# Editing an antibody Fv against MurU

The target was N-acetylmuramate alpha-1-phosphate uridylyltransferase (MurU) from Caulobacter vibrioides.

Target sequence: MSQAPKIAMVLAAGLGTRMRPLTNDRPKALVEVAGKALIDHMLDRLVAASVETAVVNVHYFADLVEAHLRAREAKGLAPRIVISDERVQALETGGGIKHALALLGEGPVFVANIDSIWIEHAGAAVDAVAAAWDPERMDVCLMLASTTESLGFHDTGDVFLSADGLVRFKDAGEIAPLVYVGVHICKPEITADGPDGPFSLLPLWKRLAADGRVCGVAPEGLWMHVGDPQAKLAAEARLAEA

Starting Fv, numbered sequentially along each chain: VH: EVQLVQSGAEVKKPGESLRISCKGSGYTFTEYYMHWVRQAPGQGLEWMGGIDPESGGTGYNQKFKGRVTISADKSISTAYLQWSSLKASDTAMYYCARDWGDREYFDYWGQGTLVTVSS VL: AIQLTQSPSSLSASVGDRVTITCSATSYVKYMHWYLQKPGQSPQLLIYDASNRATGVPDRFSGSGSGTDFTLKISRVEAEDVGVYYCQQYNHYPLTFGQGTKVEIK

The predicted pose of the binder on its target:
């Protein structure tokens, strides 16, 4: 059993354009769902999984994100916050991780978007990802959800999962039963050979999956992608029912 | 510079076979999906299907499944659309279009190949 | 399949006019994109994911909307903006396009 990562990369640098007008004067990370900022929903999940340090990238309204996180720390709330500054240029997920490599240190890390909220049906989902992590067998472990147990994600899915937990990304035009829900563990050094500047993780994940180095788990629950104002209202309604 | 260059216009008779091509340059061919989009004369755009050039895996609009074959040769950065038996109703402009694969939008398009099928 | 209905189906504008085109979907659409097909040319991407301008697209083009209702606006139309505008969804396969909006410049 590998030890769970104590460091997380939290991806808060996006423009949040589909959340307009809610993001006209604030970053998506600070949009509230049920009275709580999106970034705080995710940080609380990571703290519950014993994450000690969050490296948070910032770009759009970076000063507001920083001020919010410093106020959180002033209240004595974990985790420790380290800022990865992307004010000059948004770097996408791959570029953001590469830019933050010195801050992320040695060993595997969680990587988390801020726009996934979920209701757990059996155990802690972040812990399930950590329990599946094995650096001898994988470079990436994805948190996945069934398309039928998710809201706000696209219906065509992203991946298939073998009985051994190996990920296959769908082909063009194919329907897959599982969707990536914005939380994973990776070896951050997989980004080291990427370009200096913006790049996506997806081509890298496809190459790694072809080599059998991408795994995933699908914990039971209901996952909600808060990607637009309708999705925010739907997520709030479902949280009120829980 | 990203370019998608398609093969030239074709005039065919019903029942004949045909393969048209789309060569990508200025980017890593296997990192992007390639799609085919049809436009019948005076009509709108219609998605036919796509291919992942790395794996060779394809997906089709059900309307065209069994009527066309999409393939790619990644060693020469080329995608293909093929009919085993053309019909007059296959008369259309055919475009190839590149897709990053994240949100299924087509950022670059070929110049089009006009296929005319008449007896 | 998700049907996309554009409105209007055609319009005629003078240079400098504001143009608004809508796209309505029969069900929820996560990703909506917009293309322009100028006369005799291939389609070209204008807007992806509702509101993001593609590289090289002038800022007079803007997109908005979510869910089932999406809008493309041209703040001050130019002569080069003539052509047919298409919306395109990704939430379900098959990928589908709207029927098109023809914009003429007088």
């Amino acid at each position: 059993m590998s030890q769970a990562p104590k460091i997380a990369m939290v991806l808060a640098a996006g423009l949040g354009t589909r959340m307009r007008p809610l993001t006209n004067d604030r970053p998506k990370a600070l949009v509230e769902v049920a009275g709580k900022a999106l970034i705080d929903h995710m940080l609380d999940r990571l703290v519950a999984a014993s994450v000690e340090t969050a490296v948070v990238n910032v770009h759009y309204f970076a000063d507001l994100v920083e001020a919010h996180l410093r106020a959180r720390e002033a209240k004595g709330l974990a985790p420790r916050i380290v800022i990865s500054d992307e004010r000059v240029q948004a770097l996408e997920t791959g570029g953001g991780i590469k830019h933050a490599l010195a801050l992320l240190g040695e060993g595997p890390v969680f990587v988390a978007n801020i726009d996934s909220i979920w209701i757990e049906h059996a155990g802690a989902a972040v812990d399930a990802v950590a329990a599946a992590w094995d650096p001898e067998r994988m470079d990436v472990c994805l948190m996945l959800a069934s398309t039928t147990e998710s809201l706000g994600f696209h219906d065509t899915g992203d991946v298939f999962l073998s009985a051994d937990g190996l990920v296959r990304f769908k082909d063009a035009g194919e329907i897959a039963p599982l969707v990536y829900v914005g939380v994973h563990i990776c070896k951050p050094e997989i980004t080291a050979d990427g370009p200096d500047g913006p790049f996506s993780l997806l081509p890298l994940w496809k190459r790694l999956a072809a080599d059998g180095r991408v795994c995933g788990v699908a914990p039971e629950g209901l996952w909600m992608h808060v990607g637009d104002p309708q999705a925010k209202l739907a997520a709030e309604a479902r949280l009120a029912e829980a | 510079e990203v370019q998608l260059v398609q093969s030239g216009a074709e005039v065919k008779k019903p029942g004949e076979s045909l393969r048209i091509s789309c060569k990508g340059s200025g980017y890593t061919f296997t990192e992007y999906y390639m799609h085919w989009v049809r436009q019948a004369p005076g009509q709108g755009l219609e998605w036919m299907g796509g291919i992942d050039p790395e794996s060779g895996g394809t997906g089709y609009n059900q309307k065209f499944k069994g009527r066309v074959t999409i393939s790619a040769d990644k060693s020469i950065s080329t995608a293909y659309l093929q009919w085993s038996s053309l019909k007059a109703s296959d008369t259309a402009m055919y475009y190839c279009a590149r897709d990053w694969g994240d949100r299924e939008y087509f950022d670059y398009w070929g110049q089009g190949t006009l296929v005319t099928v008449s007896s | 399949a998700i049907q996309l209905t554009q409105s209007p189906s055609s319009l005629s504008a003078s240079v400098g006019d504001r143009v608004t085109i809508t796209c309505s979907a029969t069900s929820y659409v996560k990703y909506m994109h917009w293309y322009l097909q100028k006369p005799g040319q291939s389609p070209q991407l204008l807007i992806y994911d509702a509101s993001n301008r593609a590289t090289g697209v002038p800022d007079r083009f803007s997109g908005s909307g979510s869910g089932t209702d999406f809008t493309l606006k041209i703040s001050r139309v130019e002569a080069e903006d003539v052509g047919v505008y298409y919306c395109q969804q990704y939430n379900h396969y098959p990928l589908t396009f709207g029927q098109g909006t023809k914009v003429e410049i007088k």

All structures and binding effects here were predicted by a model, and experiments might show otherwise.

## Light CDR3 and the target's Asp155 loop

The first mutant, light N91L, was a poorer predicted binder than the starting Fv. Light Asn91 had held target Asp155 through a hydrogen bond between their backbones and further hydrogen bonding to the same residue. With leucine there, the model could not place the Fv reliably. A branched hydrocarbon may have been an awkward neighbour for the aspartate, but there were no dependable new contacts to confirm it. The starting Fv remained the template, the best design so far and the basis for the next edit.

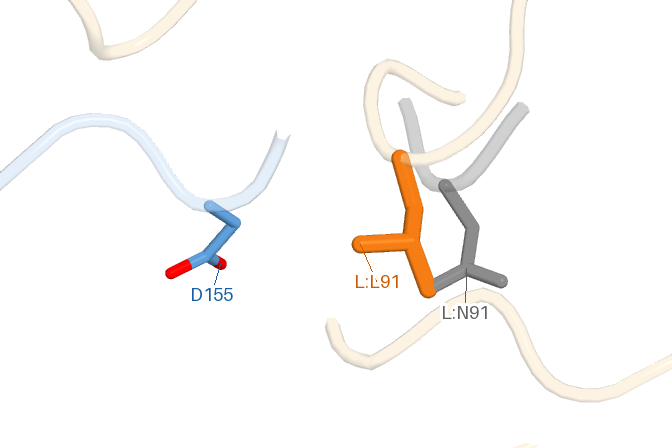
Light N91L near target Asp155, with the old binder laid onto the new pose, the old side chain in gray, the new one in orange and the target in blue. In every panel, a dashed line is a polar contact in that particular model; the discussion ignores those that don't recur across predictions.

With light N91H, predicted affinity was higher, and this mutant became the template. The histidine only grazed target Phe153, His154, Asp155 and Thr156, without the asparagine's hydrogen bonds, and light Lys30 no longer rested against target Phe153. Histidine can hydrogen-bond where leucine's side chain cannot, but these contacts did not explain the gain.

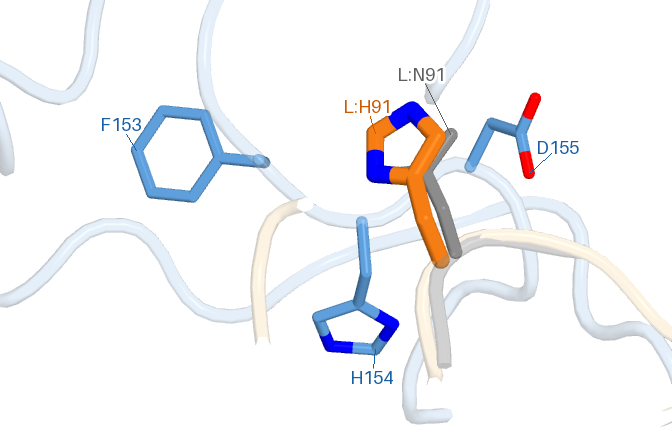
Light N91H beside target Phe153, His154 and Asp155.

Heavy T58H + light H92G was far less likely to bind, by the model, and neither edit was kept. Heavy Thr58 had made only glancing contact with target Asp171 and Ala172, whereas light His92 had leaned on target Asp155 and hydrogen-bonded to it. The mutant had no convincing binding position. Glycine removed a side chain facing Asp155 and may have loosened the loop, although the bulkier residue at heavy 58 could also have been responsible.

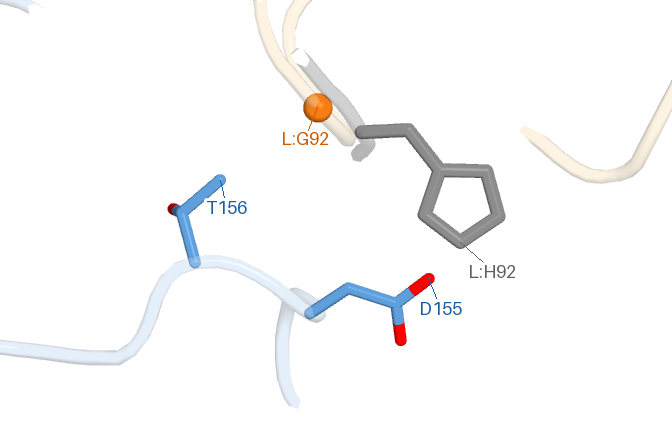
Light H92G beside target Asp155 and Thr156.

## Light CDR1 and the surface around target Arg18 and His154

Predicted affinity was lower for heavy E31A + light K30S, so the template stood. Heavy Glu31 had formed a salt bridge with target Arg207, which alanine exchanged for a nonpolar contact with target Pro203. Light Lys30 had hydrogen-bonded to target His225 and the backbone of Gly152. The shorter serine lost those bonds and lay against target His154, keeping the backbone bond to target Arg18. New contacts elsewhere, including a salt bridge from heavy Asp52 to target Lys206, evidently did not compensate. Either edit could have caused the drop.

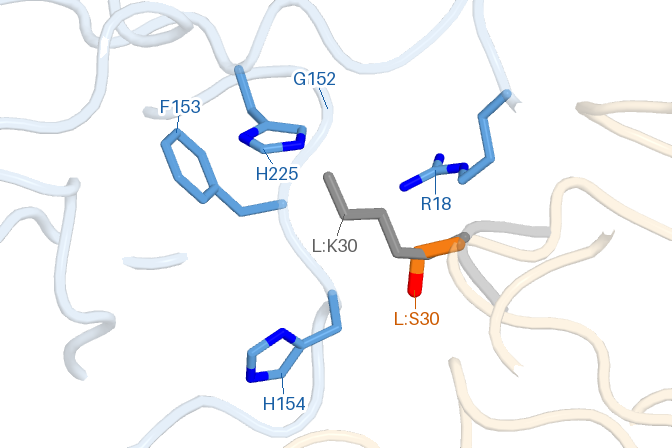
Light K30S among target Arg18, Gly152, Phe153, His154 and His225.

Light K30Q + H92S gave a better predicted binder, and both edits joined light His91 in the template. Light Lys30 had put a positive charge close to target Arg18. Glutamine removed that charge and kept the backbone bond, trading the contacts with target Gly152 and His225 for packing against Phe153 and a hydrogen bond to the His154 backbone. Light Ser92 still hydrogen-bonded to target Asp155, without the histidine's packing. Relief of repulsion was a plausible contribution, but this mutant did not separate the edits.

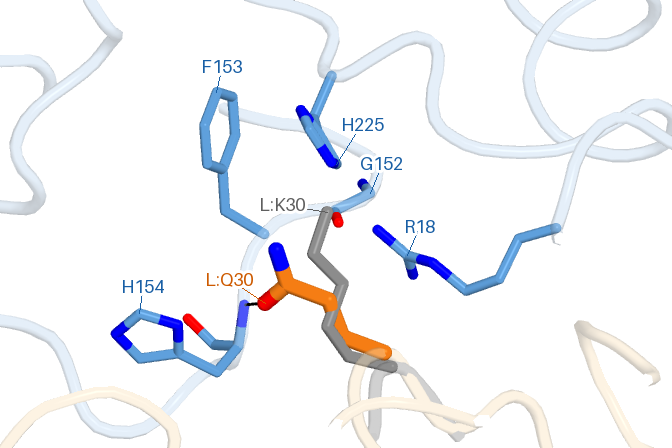
Light K30Q with target Arg18, Gly152, Phe153, His154 and His225.

The next mutant, light Q30K + H91Y, had much lower predicted affinity and was set aside. In the template, light His91 now lay against target His154 and shared a backbone hydrogen bond with Asp155, so it and light Gln30 held the same target loop. The mutant's placement was too uncertain to interpret. Lysine brought back the positive charge, and the larger tyrosine may have crowded the loop.

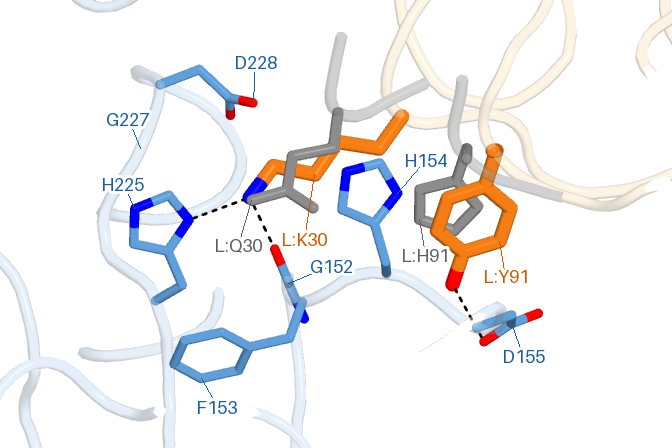
Light Q30K + H91Y near target Gly152 through Asp155, His225 and Asp228.

Light Y28M + Q30K was a far poorer predicted binder, leaving the template unchanged. Light Tyr28 had rested against target Gly152 and Asp228 and hydrogen-bonded to the aspartate. Methionine offered neither a ring nor a hydroxyl, and the model found no reliable arrangement for the complex. Earlier templates had docked with light Lys30, which cast suspicion on the loss of the tyrosine without proving it responsible.

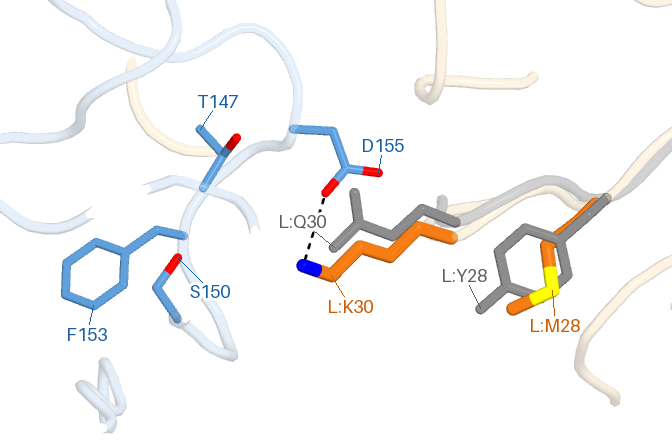
Light Y28M + Q30K with target Thr147, Ser150, Phe153 and Asp155, the old binder superimposed on the new pose.

## Heavy CDR2 and light CDR3 at target Lys170 and Asp171

Heavy D52I made the Fv much less likely to bind, by the model, and was dropped. Heavy Asp52 had sat against target Asp171, one negative charge beside another. Isoleucine removed that repulsion, yet left no well-defined complex. Removing the charge was therefore insufficient, perhaps because a branched, nonpolar side chain gave the target's carboxylate no partner.

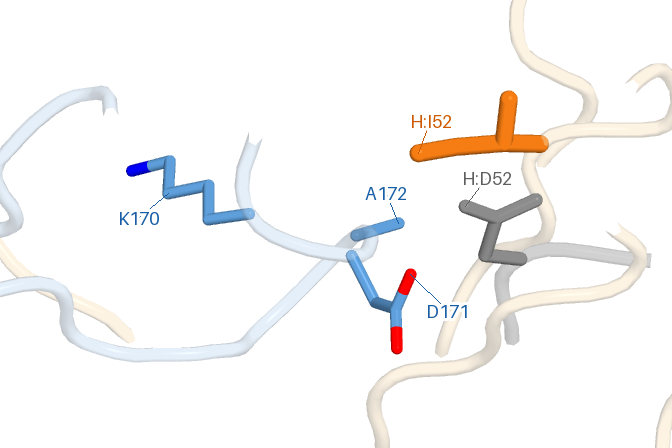
Heavy D52I beside target Lys170, Asp171 and Ala172.

For light Q30K + Y90M, predicted affinity was far lower, and the template again stayed. Light Tyr90 had nestled against target His154 and Thr156 while hydrogen-bonding to Thr156 and Lys170, bridging neighbouring target loops. Methionine was unlikely to reproduce that bridge, though the mutant yielded no trustworthy contacts to inspect. The accompanying lysine again prevented assigning the loss to one edit.

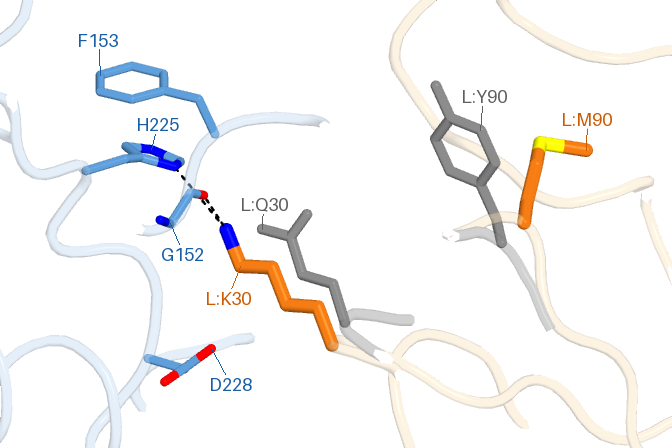
Light Q30K + Y90M with target Gly152, Phe153, His225 and Asp228, the old binder overlaid on the new pose.

Heavy D52H produced a much poorer predicted binder and was not carried forward. The aspartate's contact with target Asp171 gave way to a complex the model could not settle. Since histidine is polar, a lack of polarity could hardly explain this result. Its ring may have been too large or badly shaped for the space.

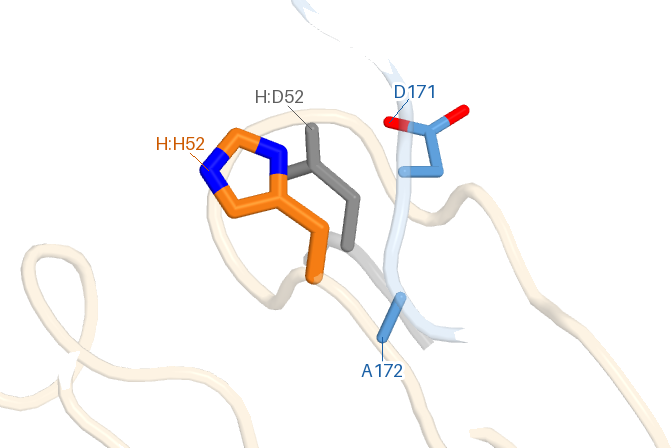
Heavy D52H next to target Asp171 and Ala172.

Heavy D52N made the Fv far more likely to bind, by the model, and entered the template. Asparagine stayed against target Asp171 and now hydrogen-bonded to it. The amide is almost the same size and shape as the carboxylate, so it probably turned repulsion into attraction without disturbing the fit. That reading also suited isoleucine and histidine, which had each removed the negative charge but changed the shape.

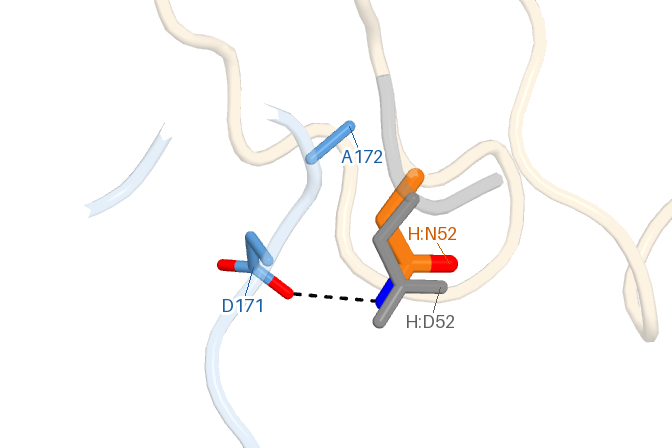
Heavy D52N next to target Asp171 and Ala172.

## The light-chain face from target Phe153 to Ile175

Light Q30F left predicted affinity about the same, and the template kept glutamine. The ring spread across target Arg18, Gly152, Phe153, His154 and His225. The backbone bond to Arg18 survived, but the hydrogen bond to the His154 backbone went. Elsewhere, light His91 gained contact with target Asp155, while heavy Trp100 and Asp102 lost their packing against target Ser200 and Leu202. The gains and losses apparently balanced.

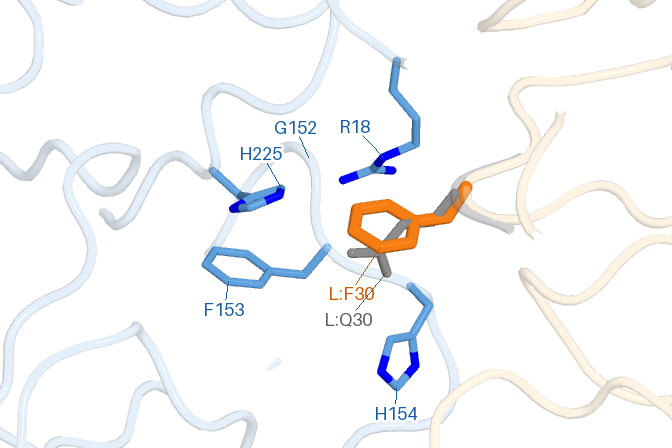
Light Q30F among target Arg18, Gly152, Phe153, His154 and His225.

Light S92H, which restored the starting residue, gave lower predicted affinity, so serine stayed. Histidine retained a hydrogen bond to target Asp155 and added packing against it, while heavy Trp100 met target Leu202 and light Ser51 pressed against target Thr17. The added contacts did not account for the decline. This mutant did isolate position 92, however, suggesting that serine had contributed to the earlier gain from light K30Q + H92S.

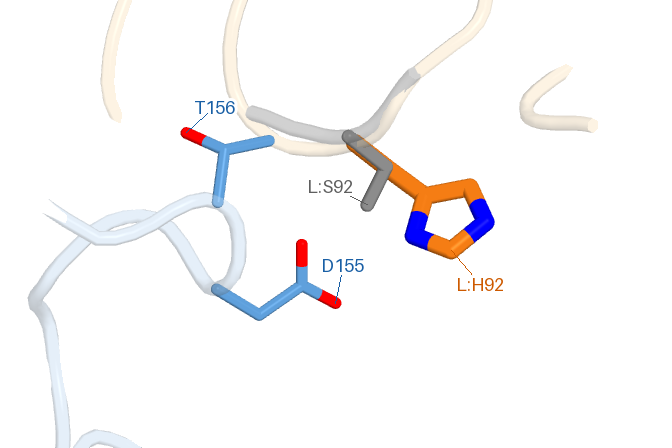
Light S92H beside target Asp155 and Thr156.

Light Q30T + Y93K was a far poorer predicted binder, and neither edit was retained. Light Tyr93 had lain across target Thr156, Gly173, Glu174 and Ile175 and hydrogen-bonded to Lys170. Lysine managed only contact with Ile175 and a bond to the Gly173 backbone, and its charge was presumably ill suited to partnering target Lys170. Light Thr30 kept just the backbone bond to target Arg18, and light Tyr90 exchanged its hold on target His154 for one on Gly173. Both edited sites lost contacts, so either could have driven the fall.

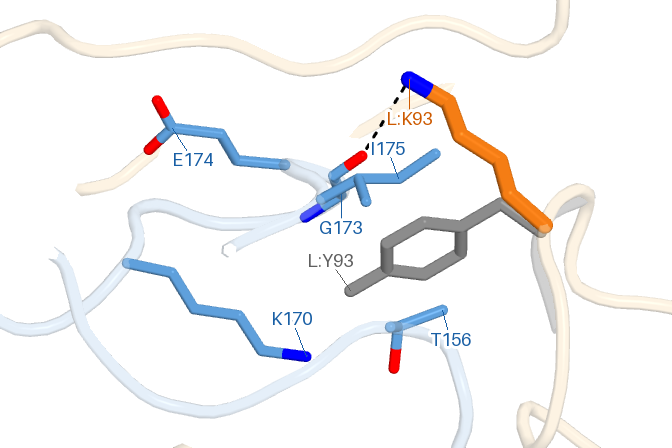
Light Y93K among target Thr156, Lys170, Gly173, Glu174 and Ile175.

## The whole interface

The best design carried heavy D52N with light K30Q + N91H + H92S. It was a far better predicted binder than the starting Fv, and its interface was modelled with confidence.

Final sequence: VH: EVQLVQSGAEVKKPGESLRISCKGSGYTFTEYYMHWVRQAPGQGLEWMGGINPESGGTGYNQKFKGRVTISADKSISTAYLQWSSLKASDTAMYYCARDWGDREYFDYWGQGTLVTVSS VL: AIQLTQSPSSLSASVGDRVTITCSATSYVQYMHWYLQKPGQSPQLLIYDASNRATGVPDRFSGSGSGTDFTLKISRVEAEDVGVYYCQQYHSYPLTFGQGTKVEIK

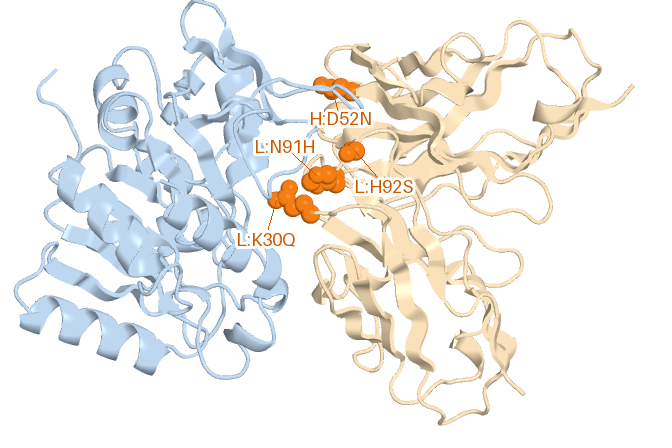
The final complex, with the target in pale blue, the Fv in pale orange and the side chains that differ from the start as orange spheres.

The predictions favored uncharged side chains that fitted the target's polar loops. The clearest preference was at heavy 52, facing target Asp171, for a compact amide over an acid, a branched hydrocarbon or a histidine ring. At light 30, near target Arg18, glutamine and phenylalanine served about equally, both being neutral and long enough to reach target Phe153 and His154. Along target Asp155, the model preferred histidine at light 91 and the small, polar serine at light 92.

The predictions also favored keeping light Tyr28 against target Asp228, and light Tyr90 and Tyr93 between target Thr156 and Lys170, where they combined packing with hydrogen bonding, although each was replaced only alongside another edit. They argued against placing like charges together, putting aliphatic side chains beside the target's aspartates, and adding bulk merely to make more contact.